Mutating a minibinder against a Pseudomonas cupin

The target, a cupin from Pseudomonas: MEMEKEAFLQLLAAEGFGTVVEVEREAFGTLDSHAHNFEAMALILHGSLVIHKSDGDFTYNSGDIFHLECNQPHSEVFGEHGVRYLVGRK

The starting minibinder: QNNFLNLVQLFLILLKNFKKVLYKIKKKKKKKKKLKKKIKQIKKQMKLILKMMIQQDPQSTPEQKQQYQQQADAAKDPEEVQKLYNKVFGV

In silico complex, binder last:
């Protein structure tokens, strides 16, 4: 995981993503549909996350990377162990 | 740049310490008053760090920053501070 995290941070820098933070969400939690005024790229560090978008539902597990476009509507469901992810924004 | 990353690291440390204090309160039958006082101090420190992170955030508009600062000031415990952190910086 540490080598994947370092490689991911290099990817974020190369692609112009900044303000990198780590976020932790509780088990079985949800977020209703929303959007952000930023583009995001994230690496799942632990647990799982389901993202519901207009083009389908996507499940991400530890080691997976997801991408959200600026102003892209989405909702979220956190797995039985919650989710922890590292995210850059631009 | 380095200052923002340092703020993130400090916030996460404070959050970890809060979880440790909660665990001690759950296990211990005595000295709850001292531990609750520690929780208030952790909340105060988390608020300060989060407010600094919000001010340095390039993705928030000045109007959003003002609203987030008010929400940070209204937070009653470390969990509410963490929820605001997740609202501002999470996806």
């Amino acid at each position: 995981m540490e080598m994947e995290k370092e490689a991911f941070l290099q990817l974020l820098a190369a692609e112009g993503f900044g303000t990198v933070v780590e976020v932790e969400r509780e088990a079985f939690g949800t977020l209703d549909s929303h959007a952000h005024n930023f583009e995001a790229m994230a690496l799942i560090l632990h647990g799982s996350l389901v993202i519901h978008k207009s083009d389908g539902d996507f499940t991400y597990n530890s080691g997976d990377i997801f991408h959200l476009e600026c102003n892209q509507p989405h909702s979220e469901v956190f797995g039985e162990h919650g989710v922890r992810y590292l995210v850059g924004r631009k | 740049q380095n200052n923002f990353l340092n703020l993130v690291q400090l916030f996460l440390i404070l959050l970890k310490n809060f979880k440790k204090v909660l665990y001690k309160i759950k296990k211990k039958k005595k000295k709850k008053k001292k531990l609750k006082k520690k929780i208030k101090q952790i909340k105060k420190q988390m608020k300060l760090i989060l407010k600094m992170m919000i001010q340095q955030d390039p993705q928030s508009t000045p109007e959003q920053k003002q609203q987030y600062q008010q929400q940070a000031d209204a937070a009653k415990d470390p969990e509410e501070v963490q929820k605001l952190y997740n609202k501002v910086f999470g996806v």

The target's site includes the strand running from Thr19 to Arg25, further strand residues such as Phe66, Leu68, Tyr85, Arg89 and Lys90, and loop residues His34, His36, Phe38 and His74. All structures and outcomes here come from a computational model and have not been checked by experiment. Mutations always refer to the binder, and each mutant is built on and compared with the incumbent, the leading design so far.

1. Q: What does F11W/Q59I/P62E do to the starting design? A: Predicted binding is greatly improved, and this mutant becomes the incumbent. Helix positions 11 and 62 make no lasting target contact. Loop residue Ile59, like the glutamine before it, lies against target Phe38, Arg89 and Lys90, and binder Val88 gains a backbone hydrogen bond to Arg89. Isoleucine plausibly suits the aromatic ring and the long hydrocarbon stems of these residues, though its share of the gain is not isolated.

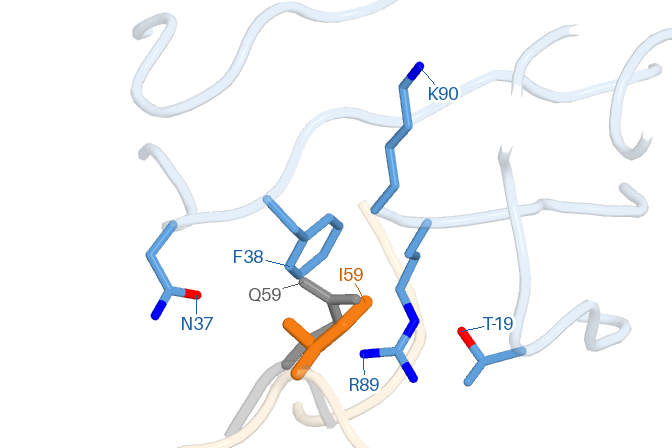
Q59I near target Phe38, Arg89 and Lys90, with the old side chain gray, the new one orange and target residues blue. Throughout, dashed lines are the polar contacts of just the one model drawn; the discussion ignores those that don't recur across predictions.

2. Q: How does K19R/I49V/I59Q fare? A: It scores far below the incumbent. Binder Arg19 preserves the salt bridge to target Glu24, position 49 stays off the interface, and binder Asn86 gains a backbone hydrogen bond to target Arg25. Gln59 keeps isoleucine's neighbors, so its polarity is a possible culprit.

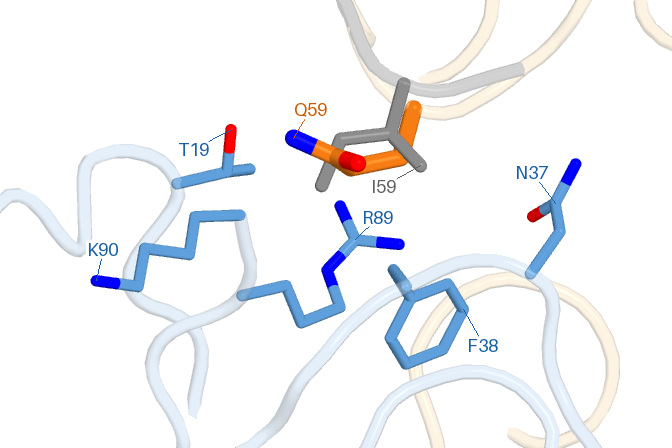
I59Q beside target Phe38, Arg89 and Lys90.

3. Q: What follows from Q55N/I59Q/G90A? A: Predicted binding is sharply reduced. Helix position 55 makes no lasting contact. Near the binder's tail, Gly90 grazes the target, whereas Ala90 rests on target Val23. The hydrogen bond from binder Val88 to target Arg89 disappears. Suspicion again falls on Gln59, although the added methyl group at 90 may contribute.

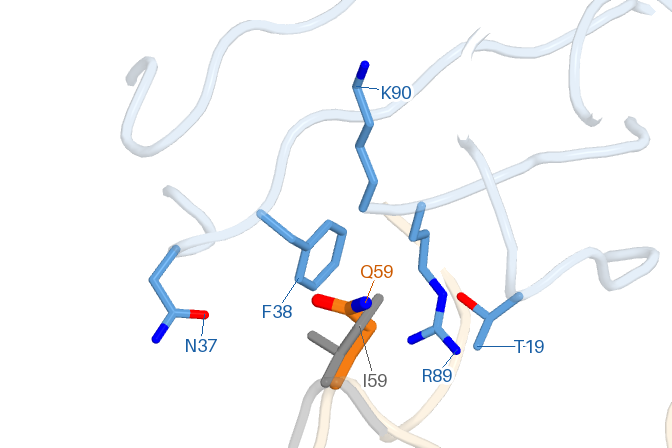
I59Q with target Thr19, Phe38, Arg89 and Lys90.

4. Q: What is the effect of I39L, in the second helix? A: Predicted binding is essentially unchanged, and Ile39 stays. Neither of these similar hydrophobic residues engages the target.

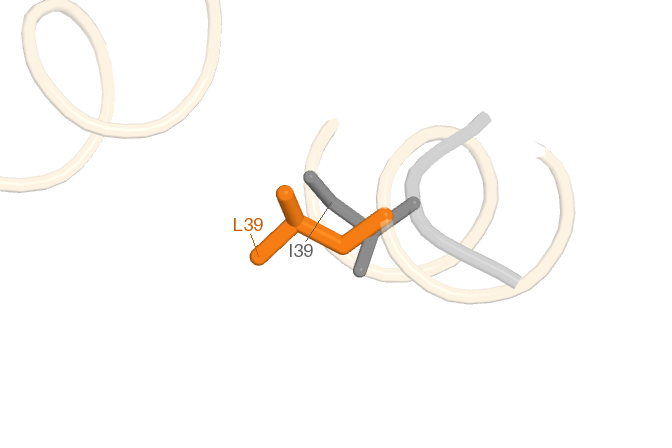
I39L, with no target residue near enough to draw.

5. Q: How does L5D/L22K/M52Q compare? A: It scores above the incumbent and replaces it. These positions in the first two helices have no stable target contact before or after, so contacts do not explain the gain. Trading hydrophobic side chains for polar ones might favor the binder's own fold.

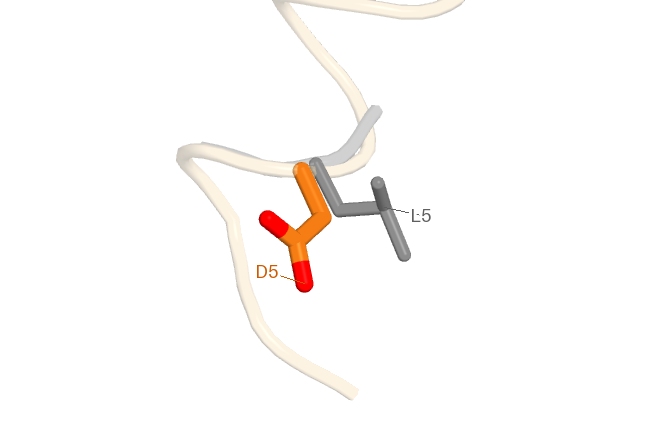
L5D, with no target residue close by.

6. Q: What does V8L do in the first helix? A: The mutant scores about level, so Val8 is retained. Both side chains rest on target Val21, suggesting that this hydrophobic contact tolerates extra bulk without profiting from it.

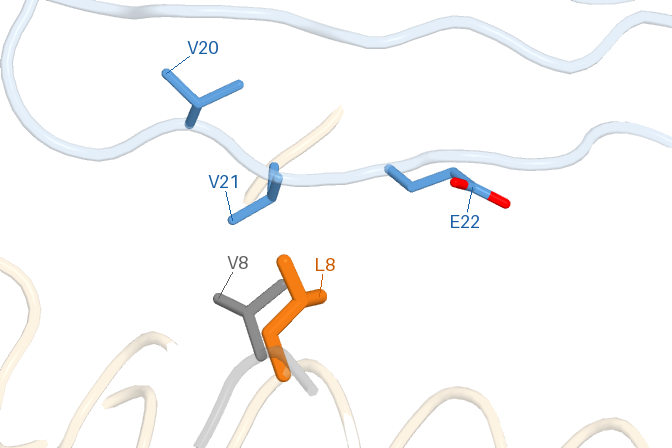
V8L beside target Val20, Val21 and Glu22.

7. Q: What about Y23E, in the same helix? A: It is expected to hurt binding and is dropped. Neither residue holds a target contact, so the interface offers no direct explanation. Losing the ring could affect packing within the binder.

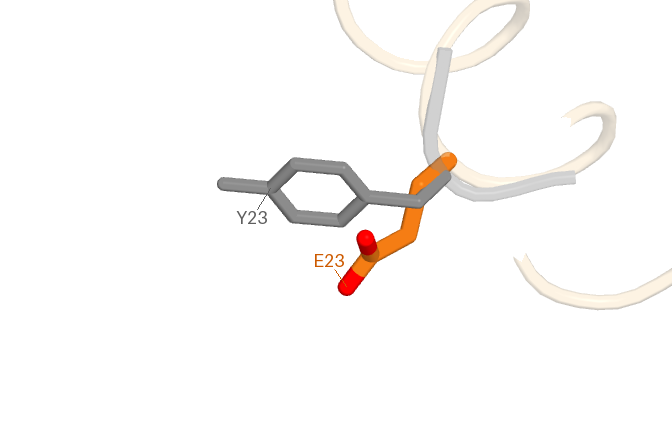
Y23E, with no target residue in drawing range.

8. Q: How does F4R/Y85F/N86A fare? A: It falls far below the incumbent. Binder Phe4 covers target Thr19 and Val21; arginine hydrogen-bonds to Thr19 but leaves Val21. In the fourth helix, binder Tyr85 and Asn86 hydrogen-bond to the backbone of target Glu22 and Glu24, which the Phe85 and Ala86 side chains cannot do. Phe85 shifts from target Glu22 and Val23 to Val21, and binder Pro58 loses target Thr19. Binder Gln82 picks up the Glu24 backbone, apparently too little compensation. No single mutation can be blamed.

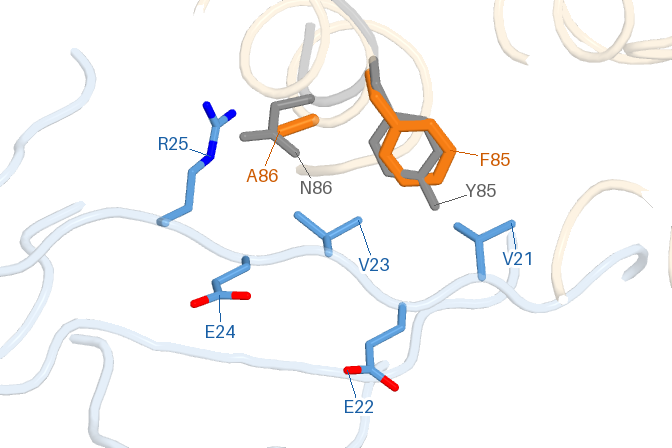
Y85F/N86A along target Val21 to Arg25.

9. Q: What comes of D77T, in a loop? A: Predicted binding barely moves, and the incumbent stands. The position has no persistent target contact, and its charge seems dispensable.

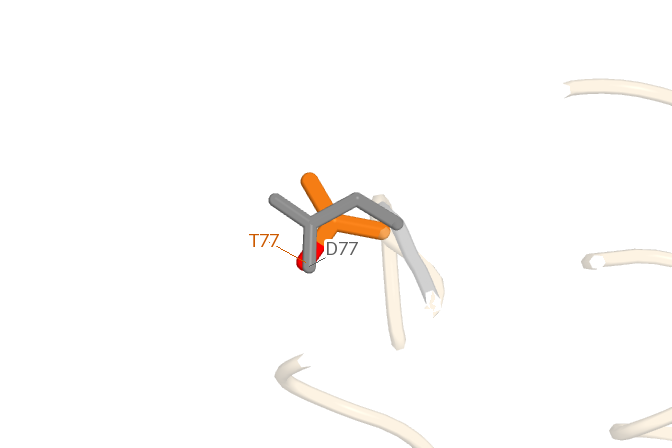
D77T, with no target residue nearby.

10. Q: What does K16E/N17Q/Q70A do? A: It scores about the same and is not adopted. None of these helix positions engages the target, which may be why even a charge reversal is tolerated.

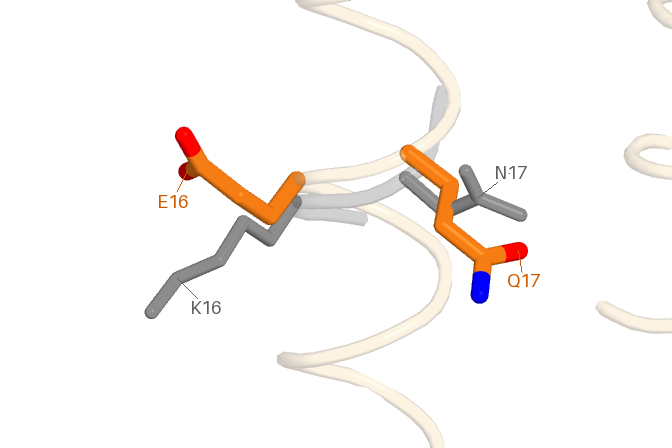
K16E/N17Q, with no target residue close enough to show.

11. Q: How does L12P/N86R/F89Y compare? A: Predicted binding is greatly reduced. Binder Leu12 leans on target Glu22, while proline scarcely reaches it and probably disturbs the first helix. Binder Arg86 keeps the hydrogen bond to the target's Glu24 backbone and adds a salt bridge to Glu26, but brings positive charge close to Arg25. Binder Tyr89 retains phenylalanine's contacts with target Val21 and Arg89. The proline and the repulsion are plausible causes, neither tested alone.

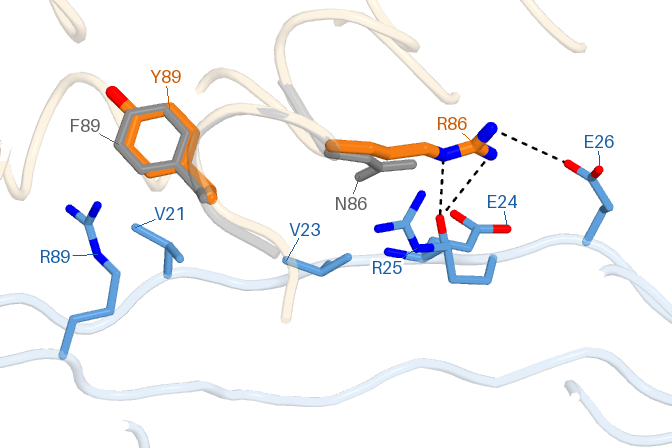
N86R/F89Y near target Val21, Glu24, Arg25, Glu26 and Arg89.

12. Q: What follows from D57R/F89Y/V91I? A: It scores far below the incumbent, and the model cannot place the binder reliably, so new contacts are unknown. In the incumbent, binder Asp57 forms a salt bridge with target Arg89, which an arginine would likely repel. The C-terminal Val91 nestles against target Phe66, Leu68 and Tyr85, where isoleucine might be cramped. The part played by binder Tyr89 is unresolved.

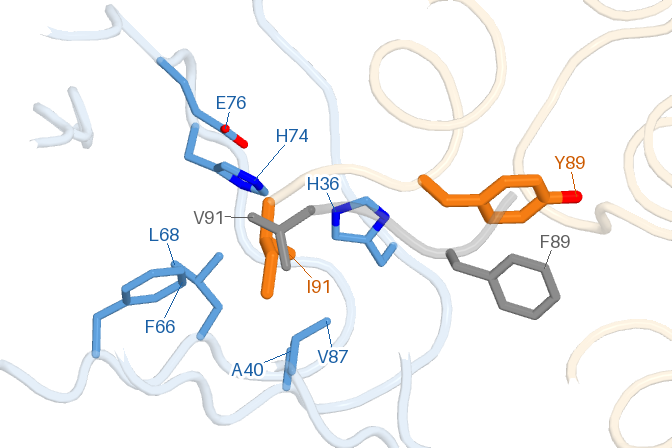
V91I/F89Y with target His36, Phe66, Leu68, His74 and Val87.

13. Q: What is the effect of V91W alone? A: It is expected to hurt binding badly. The backbone of Val91 hydrogen-bonds to target His34, His36, His74 and Tyr85. Tryptophan packs against target His36, Phe66, Leu68, His74, Glu76 and Val87, but its backbone gives up those bonds for one to target Arg25. The bulky ring apparently pushes the terminus out of position.

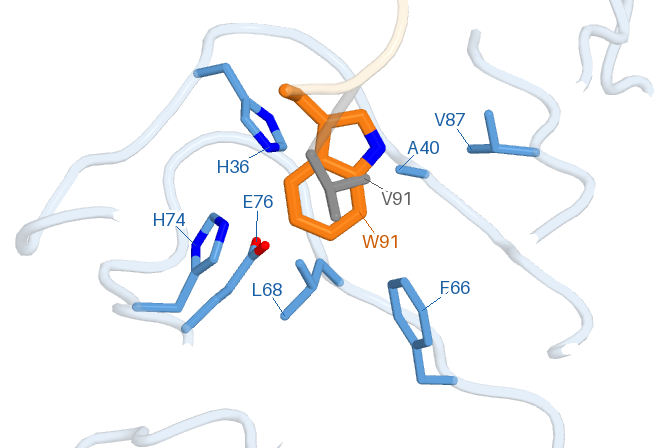
V91W among target His36, Phe66, Leu68, His74, Glu76 and Val87.

14. Q: How does I59Q/Y85F/V91A fare? A: Predicted binding is reduced. Binder Gln59 adds a hydrogen bond to target Thr19, but Phe85 loses the one to the target's Glu22 backbone, and binder Val8 leaves target Val21. Ala91 preserves the terminal hydrogen bonds while losing contact with target Leu68. The drop is milder than in the other I59Q or Y85F mutants, so their accompanying mutations probably matter too.

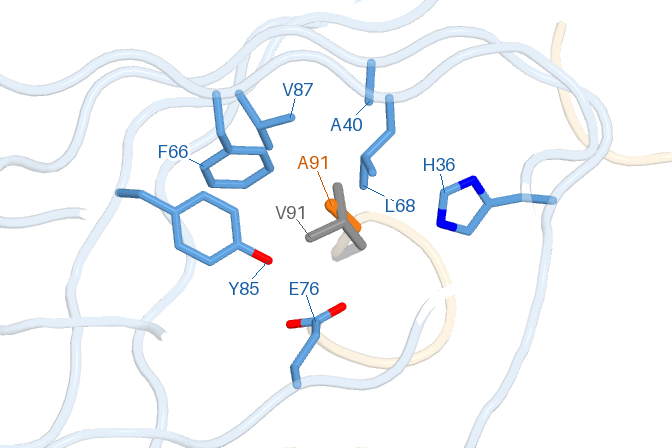
V91A near target Phe66, Leu68 and Tyr85.

15. Q: What does K32G do, in a loop? A: It is expected to help binding and gives a new incumbent. Neither residue has a lasting target contact, so the reason is uncertain. Glycine may ease the turn between the first two helices.

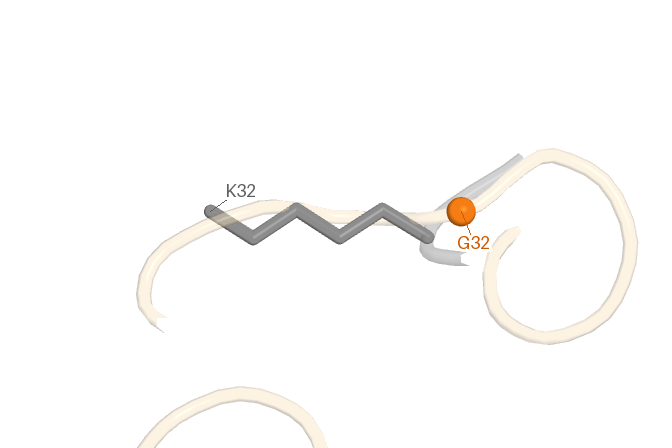
K32G, with no target residue within drawing distance.

16. Q: What about N3L, in the first helix? A: Predicted binding is effectively unchanged, so Asn3 remains. Although next to binder Phe4, this position makes no stable target contact with either side chain.

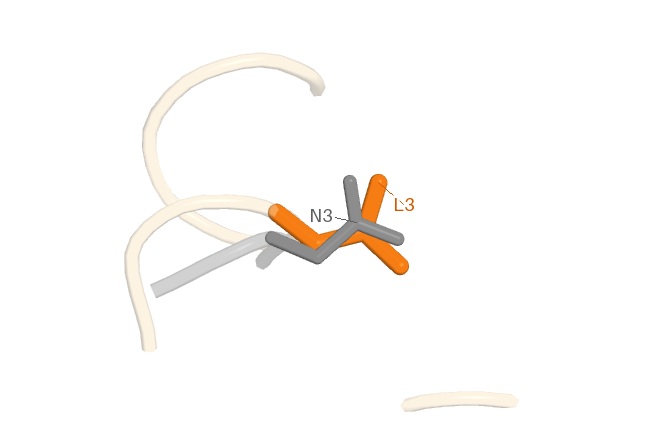
N3L, with no target residue near enough to appear.

The best design overall is mutant 15, carrying L5D/F11W/L22K/K32G/M52Q/Q59I/P62E. It scores far above the start, and its interface is modelled with confidence.

Its sequence: QNNFDNLVQLWLILLKNFKKVKYKIKKKKKKGKKLKKKIKQIKKQMKLILKQMIQQDPISTEEQKQQYQQQADAAKDPEEVQKLYNKVFGV

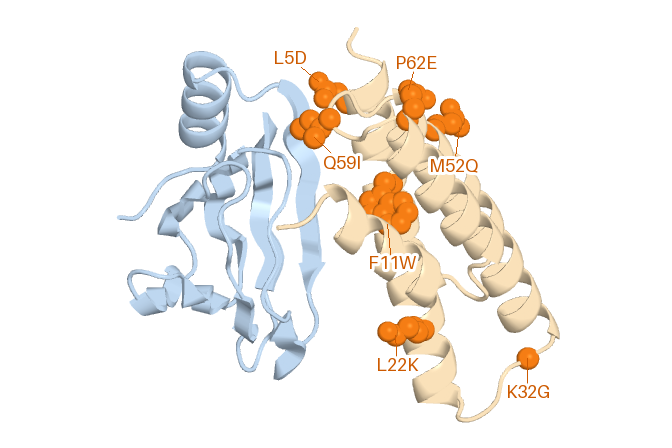
The final complex, with the target pale blue, the binder pale orange and side chains that differ from the start as orange spheres.

The predictions favor a compact hydrophobic residue at the binder's C-terminus: Val91 fits against target Phe66, Leu68 and Tyr85 while its backbone hydrogen-bonds to target His34 and Tyr85. They also favor isoleucine over glutamine at binder position 59, facing target Phe38, Arg89 and Lys90, although that swap is never tested alone.

Along the target's Thr19 to Arg25 strand, the favored design supplies hydrophobic cover from Phe4, Val8, Leu12, Pro58 and Phe89, and hydrogen bonds to the strand's backbone from Tyr85 and Asn86. Binder Lys19 and Asp57 complement the charges of target Glu24 and Arg89.

The clearest thing to avoid is tryptophan at binder position 91. Combined mutations also caution against proline in the first helix, positive charge beside target Arg25 or Arg89, and removing the polar groups at binder positions 85 and 86. Positions away from the interface matter too: the predictions prefer Gly32, Tyr23 and the polar set Asp5, Lys22 and Gln52 in the binder.